The target is an archaeal V-type proton ATPase subunit E.

Target sequence: MIEDYREKARREAQDMRDKAIIQIEMEASEILDRGIRRAREIRHNKIKKITEEIFERAWKEILEEYESRSREILLDLLEVGVEYVSEEPLIIEARDEIFEKVGKNNIIQLCERKGKKVVLRNGEVSTGFRVLSNDEKIWIESTLEGRFEECKRRLIPVIVKRLTGRRGETRV

Starting binder sequence: MYQRLYFKNKPYLEIPIANRPIKASVSPSGDRVILYFSDGTYAIYDLSSEEAELIEESKATKEEFEKKLEEFLKE

The two are predicted to dock like this:
Amino acid sequence: MIEDYREKARREAQDMRDKAIIQIEMEASEILDRGIRRAREIRHNKIKKITEEIFERAWKEILEEYESRSREILLDLLEVGVEYVSEEPLIIEARDEIFEKVGKNNIIQLCERKGKKVVLRNGEVSTGFRVLSNDEKIWIESTLEGRFEECKRRLIPVIVKRLTGRRGETRV
Amino acid sequence: MYQRLYFKNKPYLEIPIANRPIKASVSPSGDRVILYFSDGTYAIYDLSSEEAELIEESKATKEEFEKKLEEFLKE
């Protein structure tokens, strides 16, 4: 009888210890999982912020180059733009300030060299030109802002790859 | 690099700069566009959904394309 009580007590004490160990391990696992998820979120936000800063600086540099070479850059944008639309006379839209920077005669001469008949029109366009078919059913926008956004879209994956520390890895 | 080609009240189409169209025409309904490229390819896109969808693409001589274009403009 006395030994039965002692054995029962030992078994119950062991069961209590086993349950406590399992609970501690479960709680530790939950803490680790939360910490890993938080660390991943912090890293993602830092990469996003650095990427945004890179493109903000790049845009400032592009604007500085534009300010120093505005006529040449605008003519290059127009030359590209007029090659995408074929129903003549093409409609060239831009803000009046853009037409003044380039000169309407220069625009007409460029289009004549490309074999394109054009009509010029004031419109709400970014830094550059909208080129429309004569029936206005098809158009493109050839702008500094549009070119930058296209380059940005292509470069984001490259920048993210570099920021994740992929350089110099030698093993599979 | 891509250039966006816009259509009135329709989804835009992205075209690789390396293969720009030498001809682009919209169907009378505005629901389709036909493109001819310098590499001798024509393509027809459906513009009636939220995104432009390629529905036909093939090689064609200039003469074959002009016949296809005539049929396309009659729909």

None of these binders has been made or tested; all structures and binding effects are computed predictions.

## Mutant 1

Does the binder change Y6L+K23A damage binding to the target?

Prediction: It does, severely, so the starting design remains the baseline. Binder Tyr6, on strand 1, lies against target Trp139 and pairs with its backbone, while binder Lys23 only grazes target Ser86. The mutant has no reliable bound structure, perhaps for want of the aromatic ring.

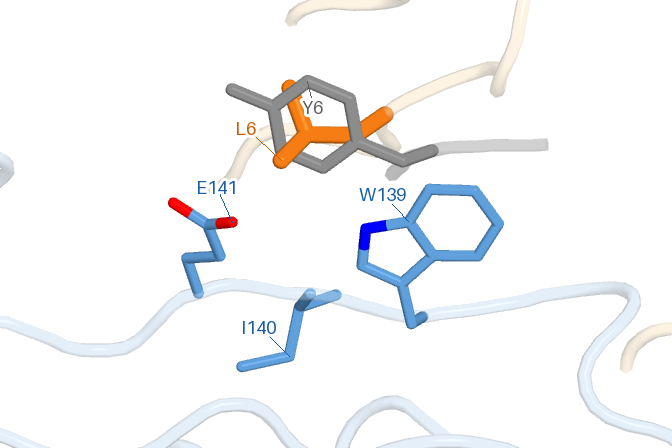
Y6L overlaid on the baseline pose, with the old side chain gray, the new one orange, and target Trp139, Ile140 and Glu141 blue. The close-ups each come from a single predicted structure, whose polar contacts are dashed; some don't hold up in repeat predictions, and the text doesn't count them.

## Mutant 2

How is binding affected by Q3F+F7H?

Prediction: Very negatively, with no dependable docking. Binder Gln3 hydrogen-bonds to target Arg147 and the Glu141 backbone, which a phenylalanine side chain cannot do. Binder Phe7 rests against target Ile138, where histidine may be too polar.

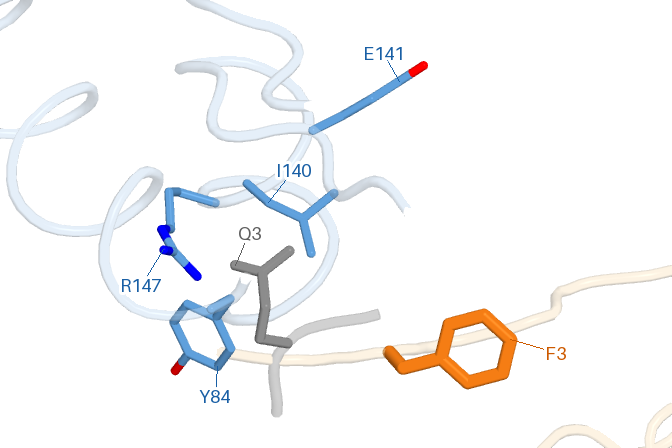
Q3F overlaid on the baseline pose, with target Tyr84, Ile140, Glu141 and Arg147.

## Mutant 3

What's the verdict on F7P+R20I?

Prediction: Unfavourable, with far weaker binding and no clear pose. Isoleucine cannot keep the salt bridge from binder loop residue Arg20 to target Glu83, and proline probably distorts strand 1 beside target Ile138.

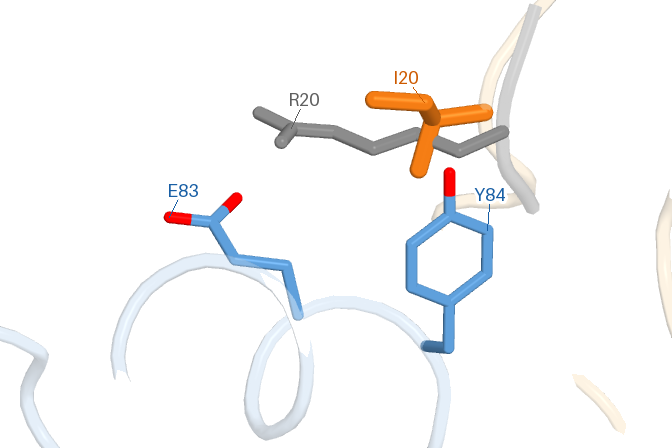
R20I overlaid on the baseline pose, with target Glu83 and Tyr84.

## Mutant 4

Which binds more strongly, Y2I+F7H or the baseline?

Prediction: The baseline, by far; the mutant cannot be placed reliably. Binder Tyr2 bonds to target Glu150 through its backbone, which isoleucine could in principle preserve. Suspicion therefore falls on losing binder Phe7, though neither mutation is tested alone.

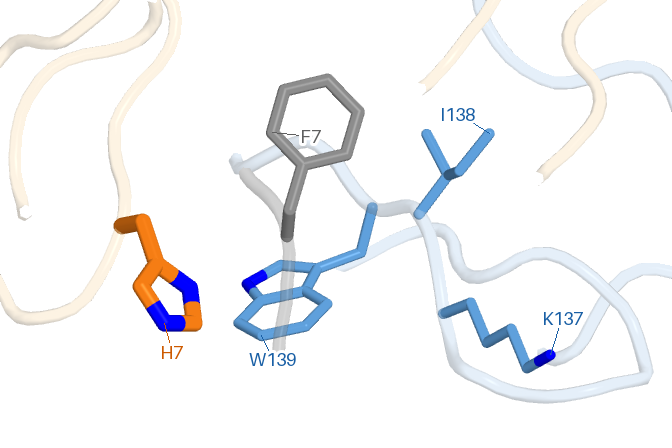
F7H overlaid on the baseline pose, with target Lys137, Ile138 and Trp139.

## Mutant 5

Does M1Y+V26Y damage binding?

Prediction: It does; binding suffers greatly. Binder Tyr1 keeps methionine's contacts with target Glu150, Cys151 and Arg154. On strand 3, binder Tyr26 still meets target Lys137 and Ile138 and adds a hydrogen bond to the Lys137 backbone. These contacts do not explain the loss.

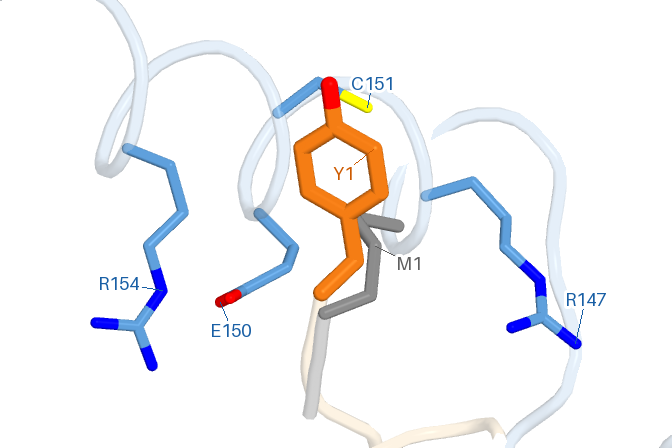
M1Y with target Arg147, Glu150, Cys151 and Arg154.

## Mutant 6

How is binding affected by F7M+A24S?

Prediction: It isn't, really, and the baseline stays. Binder Met7 touches target Ile138 as phenylalanine does, suggesting that a flexible hydrophobic chain can replace the ring. Binder position 24, previously in marginal contact, gains a backbone hydrogen bond to target Ser86.

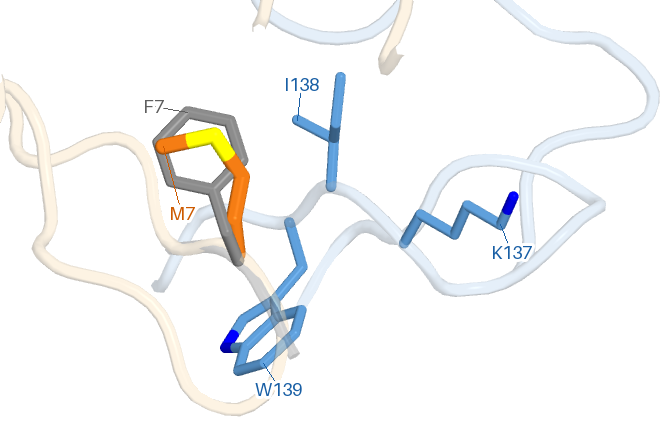
F7M with target Lys137, Ile138 and Trp139.

## Mutant 7

What's the verdict on Y2F+E14P?

Prediction: Strongly unfavourable, with no trustworthy complex. Binder Tyr2 loses only its hydroxyl. Replacing binder Glu14 removes a like charge near target Glu150 but also a salt bridge to target Arg153, and proline may disrupt strand 2.

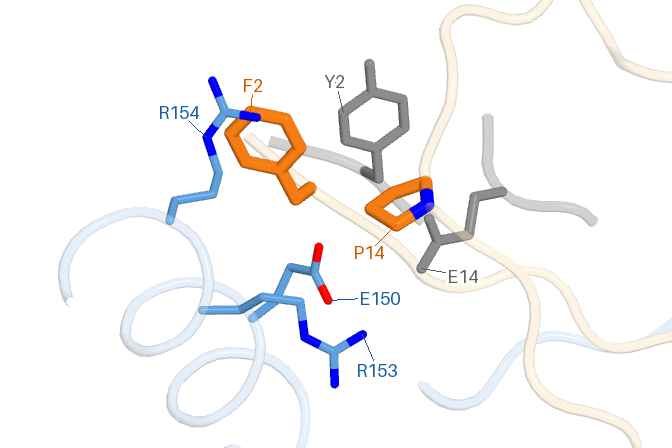
Y2F+E14P with target Glu150, Arg153 and Arg154.

## Mutant 8

Which binds more strongly, L5Y+Y42F or the baseline?

Prediction: The mutant appears stronger and becomes the baseline. Binder Leu5 contacts only target Ile138, whereas tyrosine also reaches target Tyr84 and Ile140 and hydrogen-bonds to the Tyr84 backbone. A ring with a polar tip seems to suit this largely hydrophobic patch. Binder position 42 makes no lasting target contact either way, so L5Y is the likelier contributor, though it is not isolated.

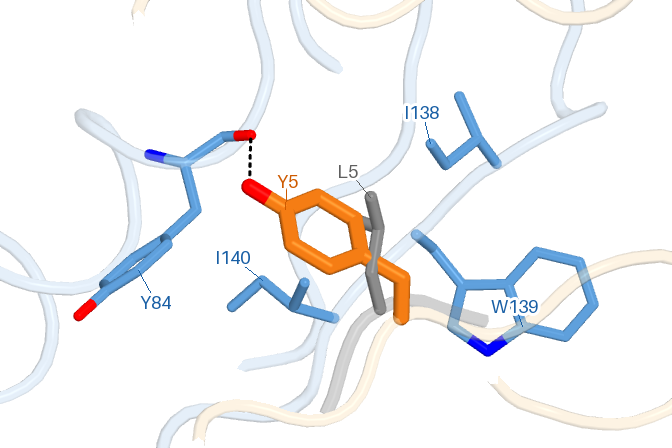
L5Y with target Tyr84, Ile138, Trp139 and Ile140.

## Mutant 9

Does Y6A+V26T damage binding?

Prediction: It does, badly, leaving the pose uncertain. Alanine removes the binder ring that meets target Trp139, while threonine adds polarity where binder Val26 touches target Lys137 and Ile138. Both plausibly erode hydrophobic packing.

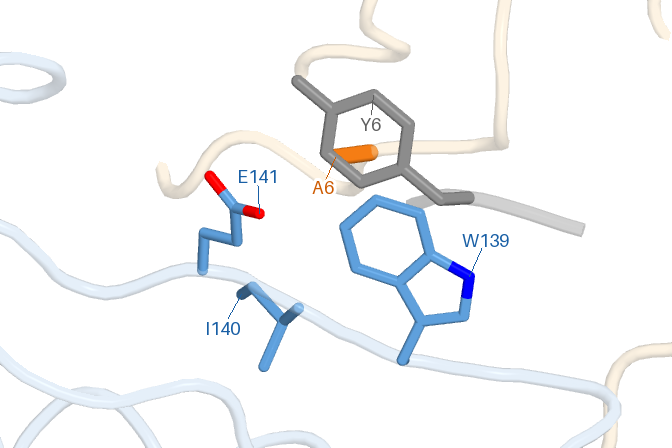
Y6A with target Trp139, Ile140 and Glu141.

## Mutant 10

How is binding affected by Y5I+E14S?

Prediction: Negatively. Binder Ile5 still touches target Tyr84 and Ile140 but loses the Ile138 contact and tyrosine's hydrogen bond. Binder Ser14 gives up the salt bridge to target Arg153, and the binder's first two residues lose hold of target Glu150. Gains elsewhere apparently fail to compensate.

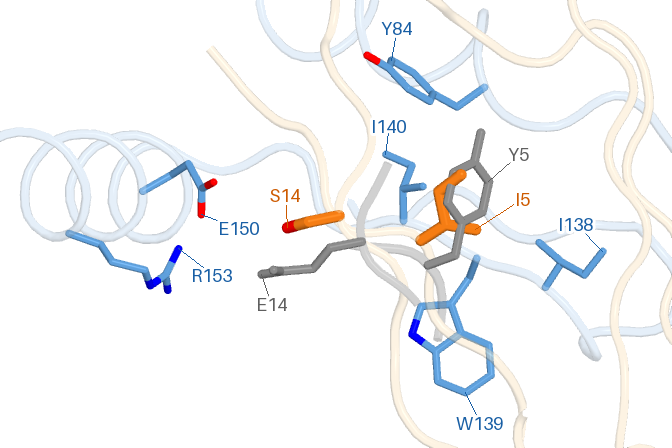
Y5I+E14S with target Tyr84, Ile138, Ile140, Glu150 and Arg153.

## Mutant 11

What's the verdict on Q3K+Y5L?

Prediction: Unfavourable, with much weaker binding and no settled placement. Returning to binder Leu5 removes the ring and its hydrogen bond. The starting design docks with leucine there, so lysine's charge beside target Tyr84 and Ile140 probably adds to the harm.

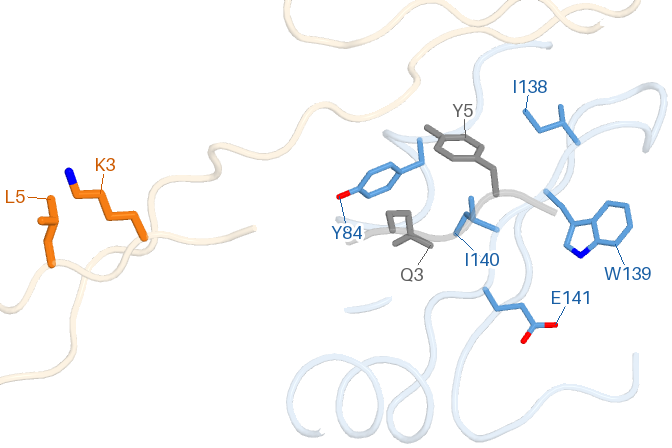
Q3K+Y5L overlaid on the baseline pose, with target Tyr84 and Ile138 through Glu141.

## Mutant 12

Which binds more strongly, R4F+R20K or the baseline?

Prediction: The baseline, by a wide margin; the mutant finds no convincing fit. Removing binder Arg4 should ease repulsion from target Arg153, yet no net benefit appears. Lysine keeps the charge of binder Arg20 but may not reproduce its salt bridge and hydrogen bond with target Glu83.

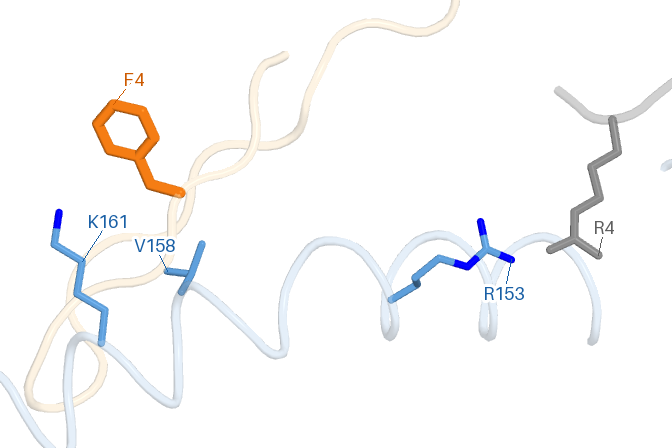
R4F overlaid on the baseline pose, with target Arg153, Val158 and Lys161.

## Mutant 13

Does Q3I+P28M damage binding?

Prediction: It doesn't; binding improves, and this mutant becomes the baseline. Binder Gln3 touches target Tyr84 and Ile140, while isoleucine meets only Tyr84, whose ring may prefer a nonpolar neighbour. Binder loop position 28 keeps its backbone hydrogen bond to target Lys137. Binder Pro21 and Lys23 gain contacts with target Tyr84 and Ser86 respectively, but others are lost, so the source of the improvement is unclear.

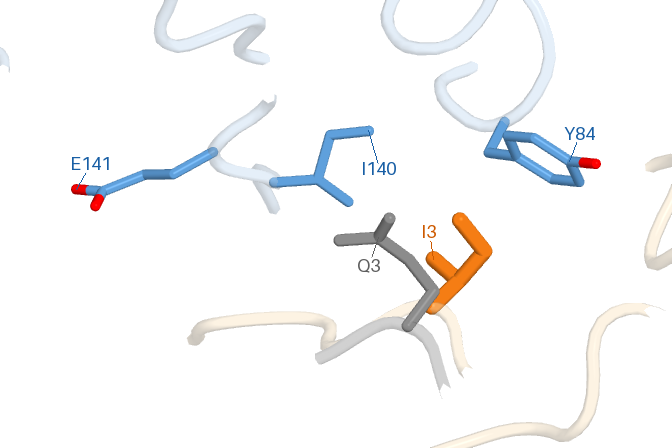
Q3I with target Tyr84, Ile140 and Glu141.

## Mutant 14

How is binding affected by F7Y+K8M?

Prediction: Very negatively, with the complex unresolved. Binder Tyr7 brings a hydroxyl toward hydrophobic target Ile138. Binder Lys8 lies against target Trp139, and methionine may forfeit an attraction between charge and ring.

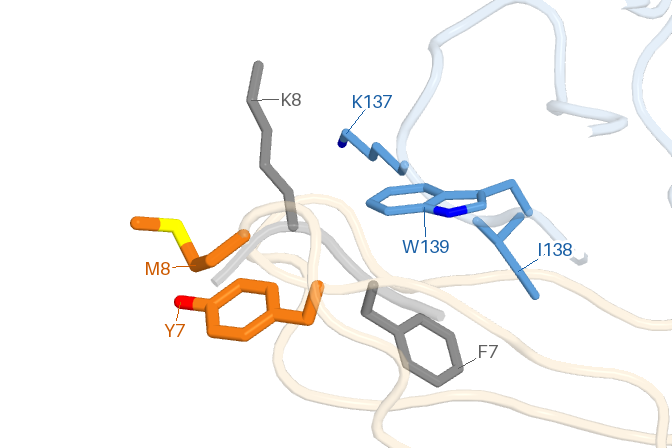
F7Y+K8M overlaid on the baseline pose, with target Lys137, Ile138 and Trp139.

## Mutant 15

What's the verdict on I3L+Y6L?

Prediction: Highly unfavourable, with no reliable docking. Binder Leu3 changes the branching beside target Tyr84, and binder Leu6 probably cannot match tyrosine's broad contact with target Trp139 and Glu141.

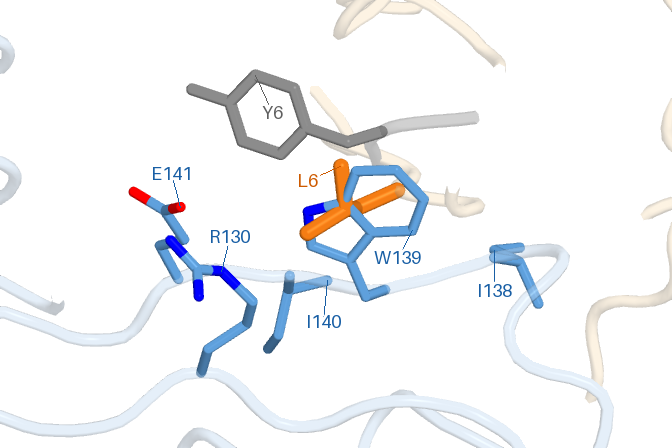
Y6L overlaid on the baseline pose, with target Arg130 and Ile138 through Glu141.

## Mutant 16

Which binds more strongly, Y6F+F7Y or the baseline?

Prediction: The baseline is far stronger, and the mutant's placement is doubtful. Both binder rings remain, but a hydroxyl disappears near target Trp139 and Glu141 while another appears near target Ile138. Aromatic character alone seems insufficient, though either mutation could be responsible.

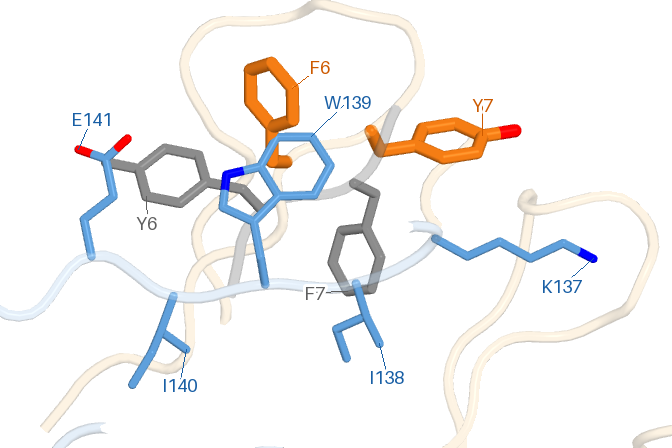
Y6F+F7Y overlaid on the baseline pose, with target Lys137 through Glu141.

## Mutant 17

Does M1Q+R4Q damage binding?

Prediction: It does, heavily, and no credible pose emerges. Binder Met1 touches target Glu150, and binder Arg4 sits near the like charge of target Arg153. These modest contacts do not account for so large a loss.

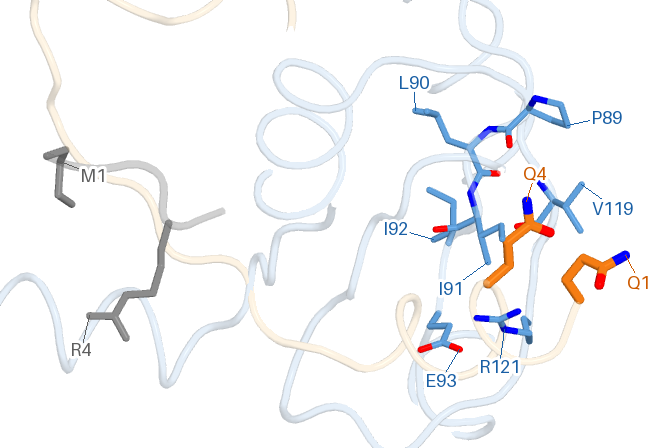
M1Q+R4Q overlaid on the baseline pose, with target Pro89 through Glu93, Val119 and Arg121.

## What does this target want from a binder?

The best design is mutant 13, which carries Q3I+L5Y+P28M+Y42F and is predicted to bind far better than the start.

Final binder sequence: MYIRYYFKNKPYLEIPIANRPIKASVSMSGDRVILYFSDGTFAIYDLSSEEAELIEESKATKEEFEKKLEEFLKE

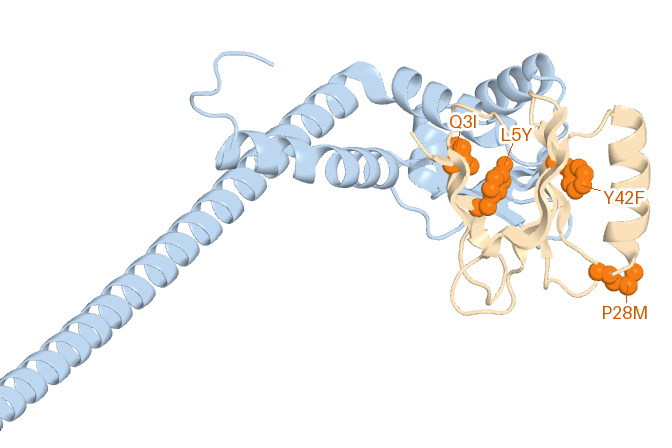
The final complex, with the target pale blue, the binder pale orange and the side chains changed from the start as orange spheres.

The predictions favour a binder whose first strand pairs with the target strand at Trp139. Along that binder strand, they favour isoleucine at position 3 against target Tyr84, tyrosine at 5 spanning target Tyr84, Ile138 and Ile140, tyrosine at 6 against target Trp139, and nonpolar phenylalanine or methionine at 7 beside target Ile138. Around this core, they favour keeping binder Lys8 by target Trp139, binder Glu14 paired with target Arg153, and compact binder Val26 by target Ile138, along with binder Met1, Arg4 and Arg20.

They disfavour replacing binder Tyr6, polar rings at position 7, lysine or phenylalanine at 3, and proline within the strands. Because every mutant changes two residues, these preferences for single positions remain inferences.